# Shaping a minibinder against a GspG domain protein

The target is a protein from Acidobacteriota that contains the C-terminal domain of GspG, a type II secretion system protein. The site runs from the end of a helix across neighboring loops and mixes charged and hydrophobic side chains.

Target sequence: MKATGTAGARAELESIAMALESFRRERGFYIEAKTEAALIDNLNPRYLSRVVRIDPWHRPYEYEGTLTSFVLRSDGPDEKPNTADDVTISR

The starting design is a helical minibinder of 66 residues: SMAEIAKEDLRIYSDYLRRAIAAKDIKALRELREVLENMRRTKFEDMYPDDKAELERLLREVDEAL

A model of the two together, with the target as the first chain:
């Protein structure tokens, strides 16, 4: 368990969020999906060429999106959602 | 092509509309209206004629559901 894991998770989530913003700029909406896998199917390869499916703690990144909003999350090293070590990006 | 992308996006919007109506999700309907209005404002000239008609139909259906 390392502090660099959290920074790595944030960097990966930020990369995905940038891809979502590029998608929204071109298409006009955020991807509606309930899983990271479904999200990646919509982003790769046009908006996101590098695909990272698991966080530094070997769990899938989480995604939930609607046409106008989204949440991306990693539960962090304690593997418990909704704790202080969650890494979350939302719009 | 932009015309083909717009056609695909209309299918996505149509499916979203059906689910929002079934769920009586007014927030989703308002969000979809904004997206559809933006599409009409920014992409209409590049769309195939049948897709232009479909966009207008979706806008009417959203308004009727609100």

All structures and binding outcomes here come from a model, and none has been measured.

At the start, the binder's first helix lies along target R27, F29, E32 and L67, while its second reaches target E26, F29, L67 and T68. Each candidate is made from the working design, the best so far, and compared with it. Residues belong to the binder unless marked as the target's.

## The first helix and its polar partners

The first candidate combines D9→M and R19→N. D9 forms a salt bridge with target R27 and rests on target F29, while R19 pairs with target E32. Predicted affinity falls sharply, and the model cannot place the binder with confidence. Losing charge pairing at both positions is a likely cause, though their shares cannot be separated.

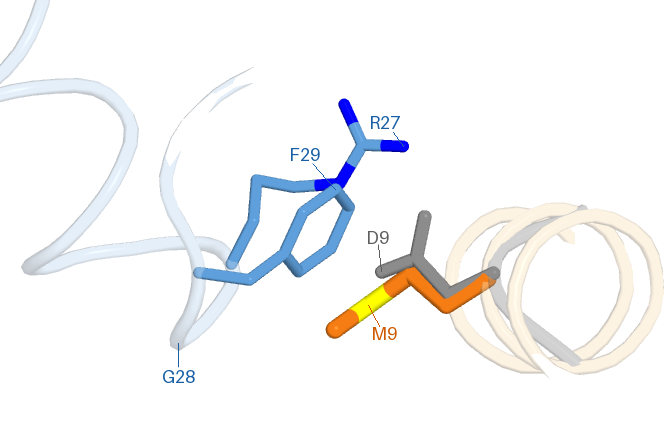
D9→M laid onto the earlier design's pose near target R27, G28 and F29, with the old side chain gray, the new one orange and target residues blue. Dashes in these pictures mark polar contacts in a single prediction; the discussion ignores those that don't recur across predictions.

Next come E4→D and I5→M. E4 has no lasting contact with the target, and I5 leans on target R27. The pair is predicted to be harmless but no help, so the working design stays. M5 lies against the same arginine, apparently doing the isoleucine's job.

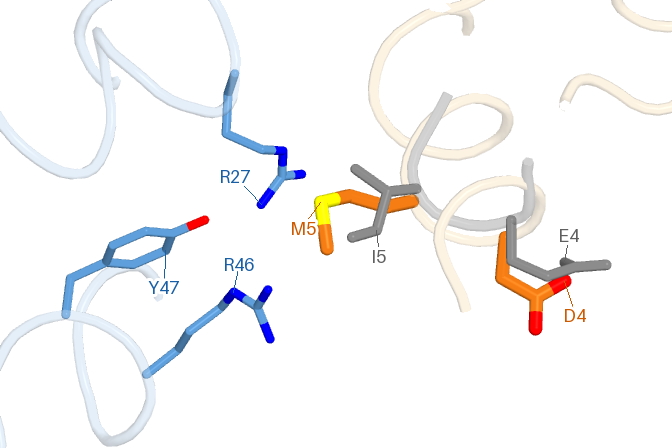
I5→M and E4→D, with target R27, R46 and Y47.

Y16→E replaces a ring lying against target E32 and L67, and K43→Q replaces a second-helix lysine that hydrogen-bonds to the backbone of target E26. This candidate is far less likely to bind, by the model. No reliable pose emerges. A glutamate beside target E32 may be repelled, and glutamine may miss the lysine's bond.

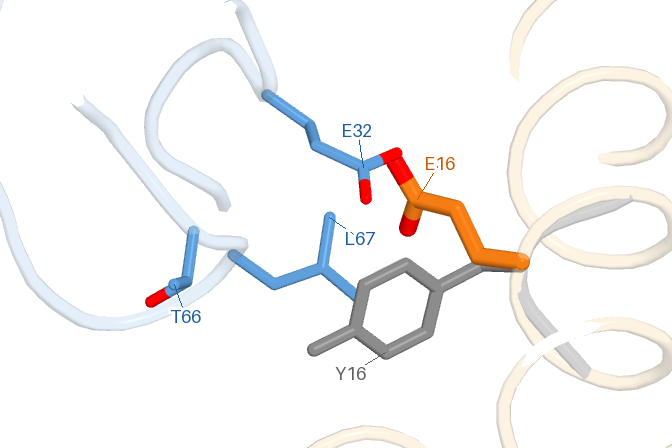
Y16→E overlaid on the earlier pose, beside target E32, T66 and L67.

E37→R reverses a charge on the second helix, at a position with no stable target contact. The result is a poorer predicted binder. R37 finds no partner either, but L32 loses its contact with target L67, and D15 comes close to the like-charged target E32. A small shift of the whole binder could account for this.

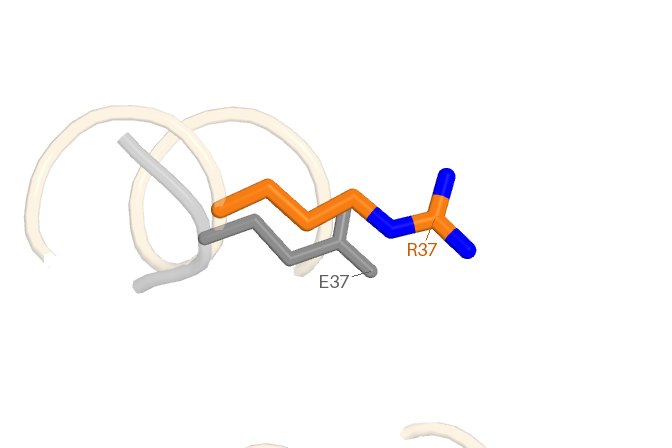
E37→R, with no target residue near enough to draw.

## The packing surface and its rim

I5→R and L32→I alter both helices, where I5 touches target R27 and L32 meets target L67. Together they are predicted to be very harmful, leaving the binding mode uncertain. Arginine at position 5 plausibly repels target R27, and isoleucine, which branches nearer the backbone than leucine, may fit differently.

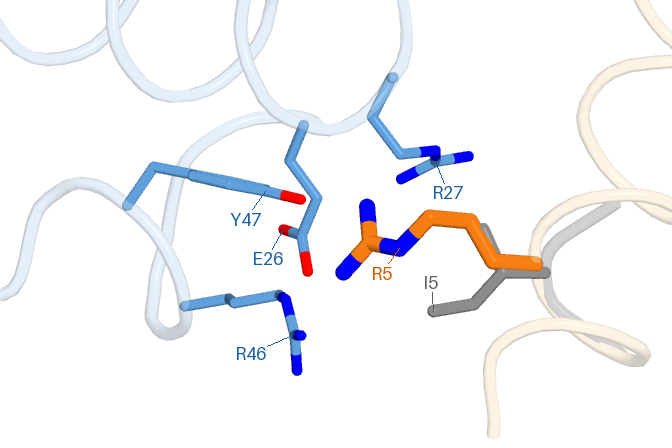
I5→R placed on the earlier pose, among target E26, R27, R46 and Y47.

F44→W enlarges a second-helix ring that makes no regular contact with the target. Predicted affinity is essentially unchanged, and the substitution is not kept. Tryptophan also stays clear of the target, which probably explains why the bulk is tolerated.

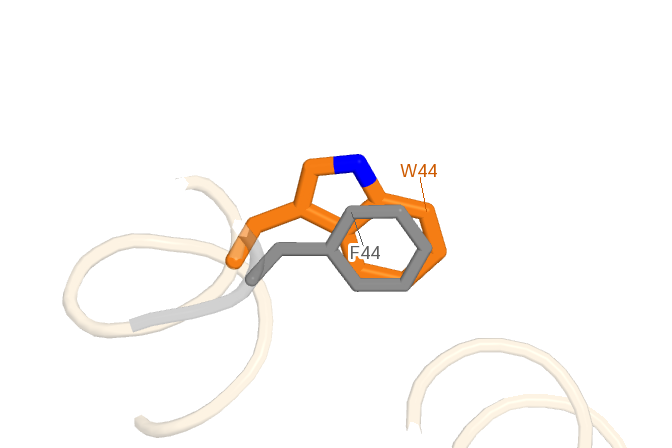
F44→W, with no target residue within drawing range.

Y13→W enlarges a first-helix ring that sits on target F29 and hydrogen-bonds to the backbone of target R27. The model finds this candidate much less likely to bind and gives it no dependable pose. As the only substitution, it suggests that the broad indole does not fit the space beside target F29.

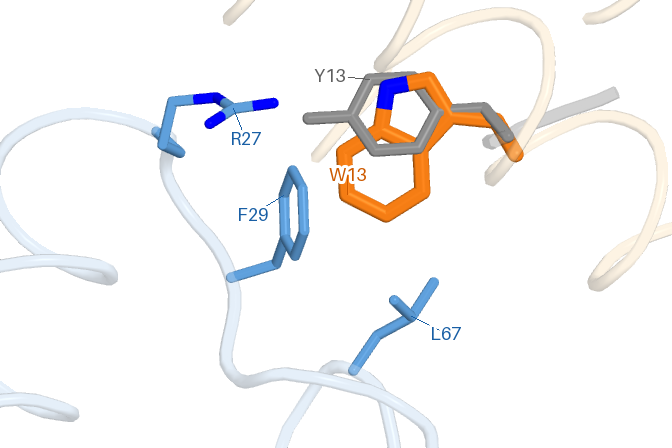
Y13→W, with target R27, F29 and L67.

Another candidate pairs Y16→R with E31→I. Y16 contacts target E32 and L67, while E31, on the second helix, touches and hydrogen-bonds to target T68. Predicted affinity falls steeply, and no clear complex forms. Arginine could in principle pair with target E32, but it may be too long here, and isoleucine's side chain cannot keep the bond to target T68.

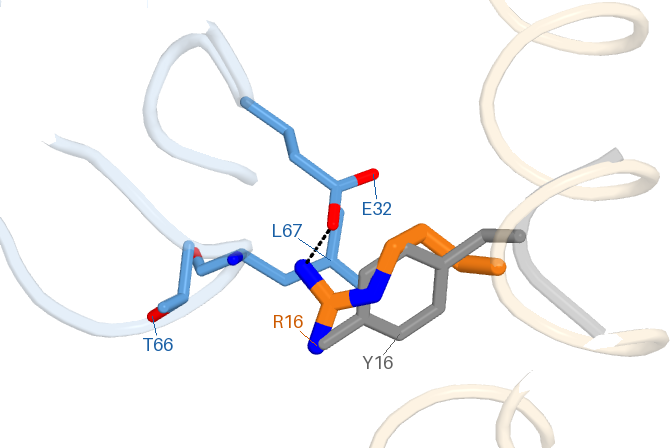
Y16→R, with target E32, T66 and L67.

I5→K and E31→T change the residues facing target R27 and T68, respectively. They give a far poorer predicted binder, whose position is unresolved. Lysine brings positive charge toward an arginine, and threonine may be too short to reach as glutamate does. Either could be responsible.

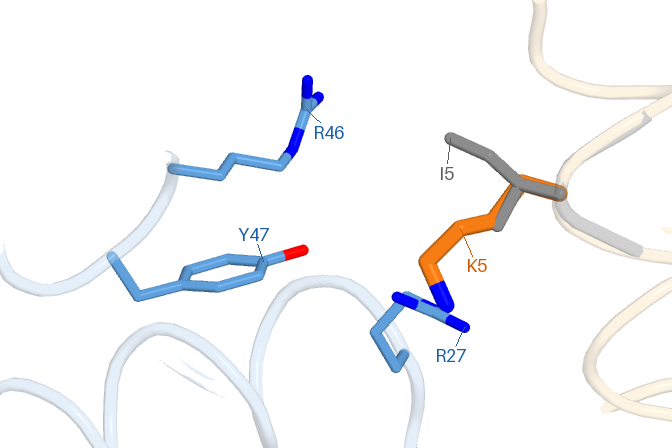
I5→K superimposed on the earlier pose, near target R27, R46 and Y47.

I5→R now appears with A28→S. I5 rests on target R27, whereas A28, in the second helix, has no consistent target partner. The combination is predicted to be strongly harmful, again without a trustworthy pose. Every candidate with a positive residue at position 5 has fared badly, which points to repulsion, although each carries another substitution.

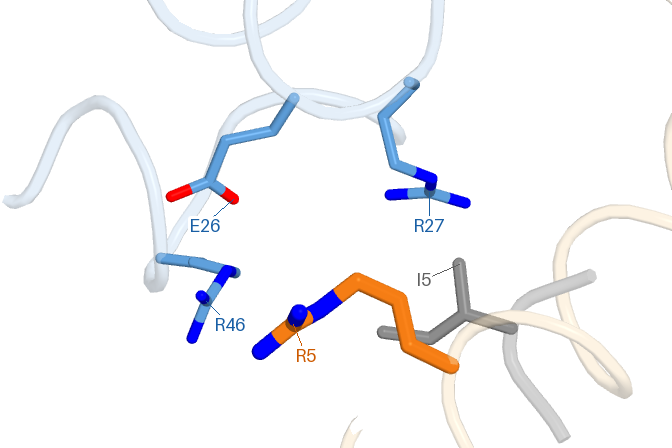
I5→R, with target E26, R27 and R46.

## Around target F29, E32 and L67

I5→M and Y16→S change the isoleucine on target R27 and the ring against target E32 and L67. Predicted affinity rises, and this becomes the working design. M5 spans target E26 and R27, and S16 hydrogen-bonds to target E32. A small hydroxyl group may suit that carboxylate better than a bulky ring does. Since I5→M made little difference alongside E4→D, serine is the likelier contributor, but it is not tested alone.

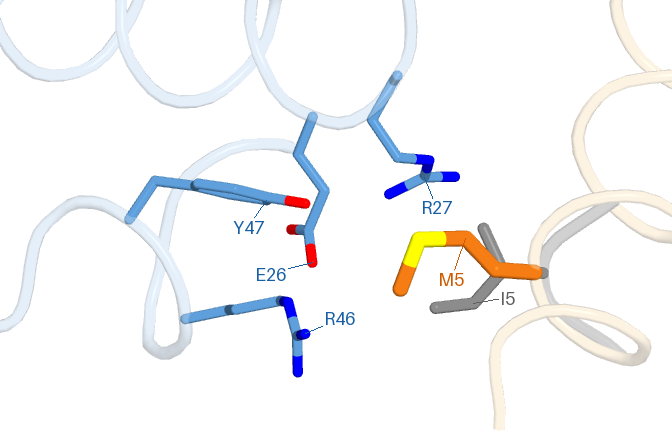
I5→M, with target E26, R27, R46 and Y47.

On this background, L32→Y and N38→T replace second-helix residues that only graze target L67 and G28, respectively. By the model, binding becomes far less likely, and no pose is convincing. Such light contacts say little about why, though tyrosine could crowd the interface or disturb the binder's own helix packing.

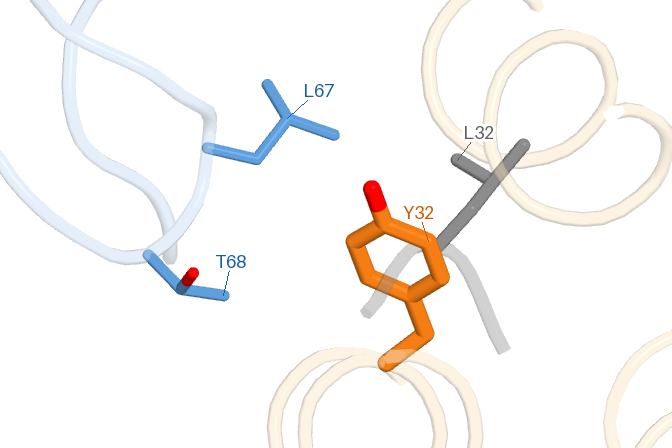
L32→Y, with target L67 and T68.

D9→N and I12→L both preserve side-chain size. D9 lies against target R27 and F29 and forms a salt bridge with the former, while I12 presses on target F29. Predicted affinity drops a long way, and the binder has no assured placement. Asparagine lacks the charge that complements the arginine, and leucine presents a different shape to the ring, so either loss may matter.

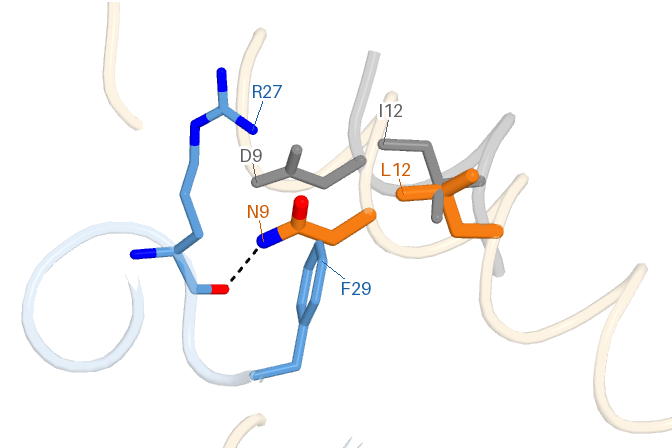
D9→N and I12→L, with target R27 and F29.

F44→R puts a charge in place of a ring that has no steady hold on the target. It is predicted to be helpful and joins the working design. R44 makes no lasting target contact either, so the contacts do not explain the gain.

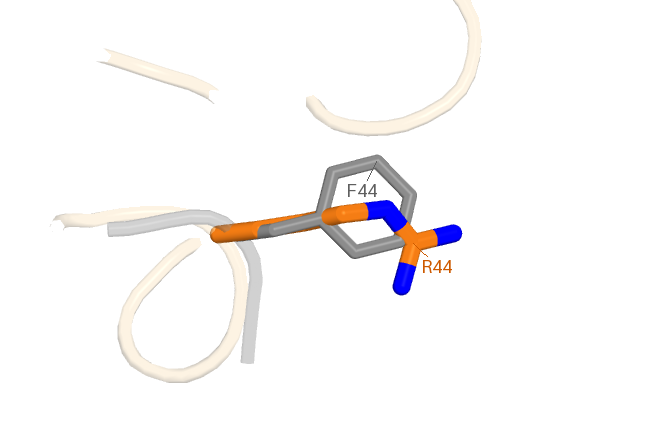
F44→R, with no target residue close enough to show.

Y13→F removes a hydroxyl, and D25→S removes a charge from a loop that does not engage the target. In the current working design, Y13 rests on target F29 without its earlier hydrogen bond. This is a better predicted binder, and both substitutions carry forward. F13 stays on target F29, and V35 gains contact with that ring. Phenylalanine may preserve the fit without tryptophan's bulk, though the loop change could also contribute.

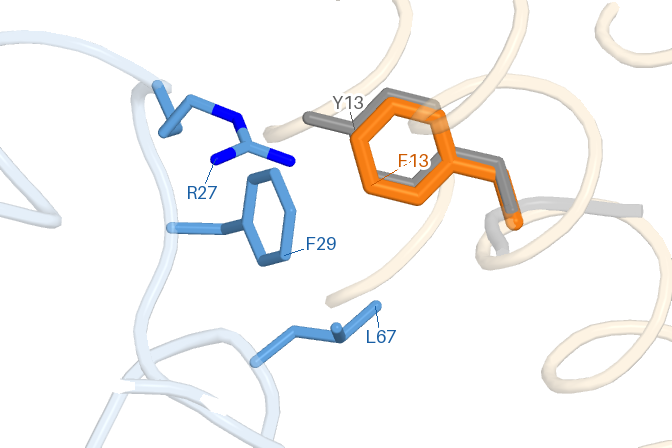
Y13→F, with target R27, F29 and L67.

## From target E32 to the second helix

S16→Q lengthens the side chain that hydrogen-bonds to target E32. Predicted affinity falls, so serine stays. Glutamine keeps the bond and adds packing against target E32 and L67, while M5 picks up target R46. Added contacts do not guarantee a better design, and here the cost of fitting and ordering a longer side chain may outweigh them.

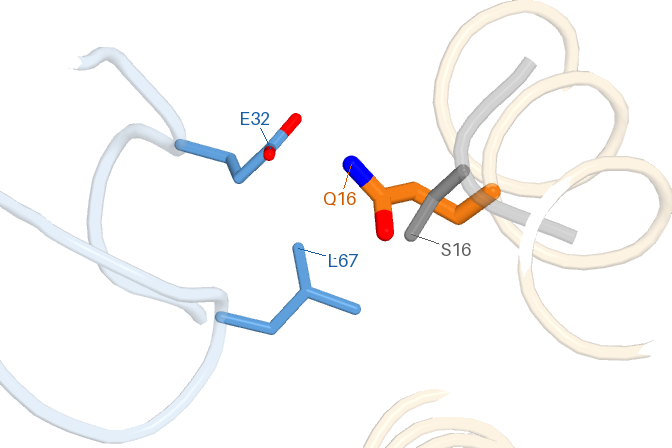
S16→Q, with target E32 and L67.

R19→N comes with L32→F. R19 forms the salt bridge to target E32, and L32 sits against target L67. The candidate is a much poorer predicted binder. N19 no longer holds the target, and although F32 still meets target L67, V35 loses its contact there. Both the missing charge pair and crowding by the ring are plausible causes.

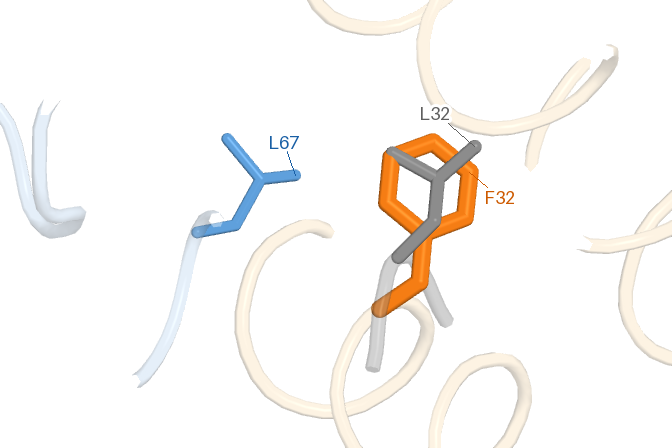
L32→F, with target L67.

M5→Q changes the methionine lying across target E26 and R27, while S16→Y restores the original ring in place of the serine bonded to target E32. The model rates this candidate less likely to bind. Q5 touches only target R27, and Y16 trades the hydrogen bond for packing on target E32 and L67. This supports the methionine and serine pair without separating their effects.

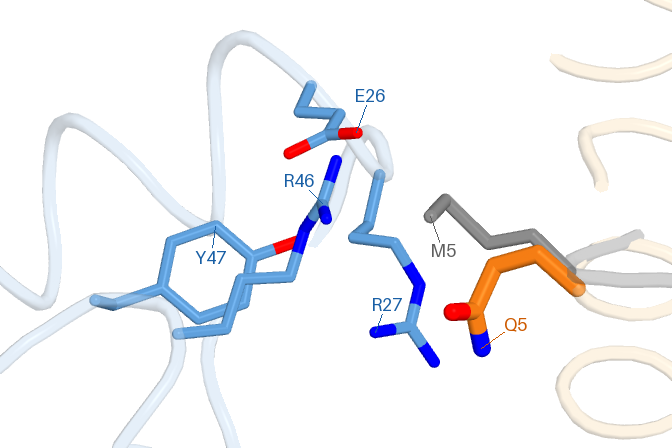
M5→Q, with target E26, R27, R46 and Y47.

E34→K reverses the charge of a second-helix residue that just brushes target T68. Predicted affinity holds about level, and the working design is unchanged. K34 has no stable target contact, suggesting that this position contributes little.

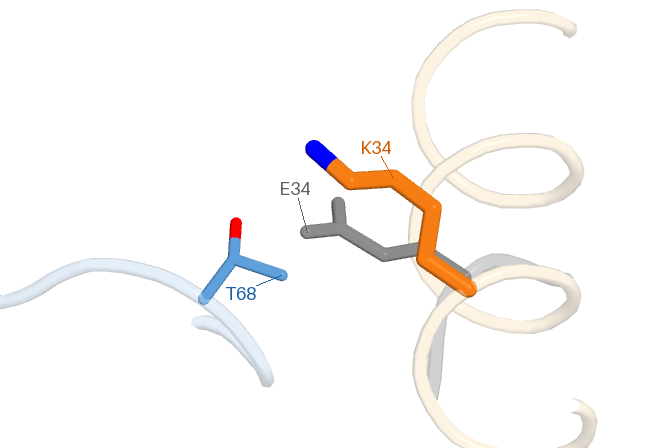
E34→K, with target T68.

## The interface as a whole

The best design carries I5→M, Y13→F, Y16→S, D25→S and F44→R. It is a far better predicted binder than the start, and the model is confident of its interface.

Final sequence: SMAEMAKEDLRIFSDSLRRAIAAKSIKALRELREVLENMRRTKREDMYPDDKAELERLLREVDEAL

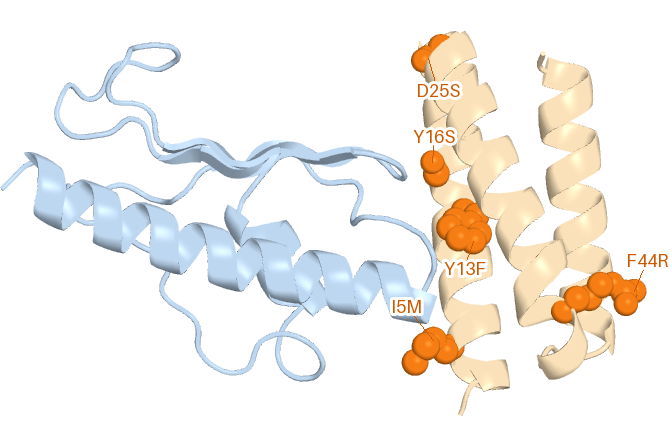
The final complex, with the target pale blue, the binder pale orange and side chains that differ from the start as orange spheres.

The predictions favor a closely fitted hydrophobic center, with I12, F13 and V35 around target F29, and L32 and V35 against target L67. Complementary charges flank it, with acidic D9 on target R27 and basic R19 on target E32. Of the residues tried at position 16, the favored one is serine, a small hydrogen-bond donor to target E32. Uncharged, flexible M5 covers target E26 and R27, while E31 bonds to target T68 and K43 to the backbone of target E26. Arginine is favored at position 44 for reasons the contacts do not reveal.

Single substitutions argue against tryptophan at 13, glutamine at 16 and arginine at 37. With less certainty, because the evidence comes from paired substitutions, the predictions also disfavor positive charge at 5, either charge at 16, replacing I12 or L32, and giving up the salt bridges of D9 and R19 or the hydrogen bonds of E31 and K43.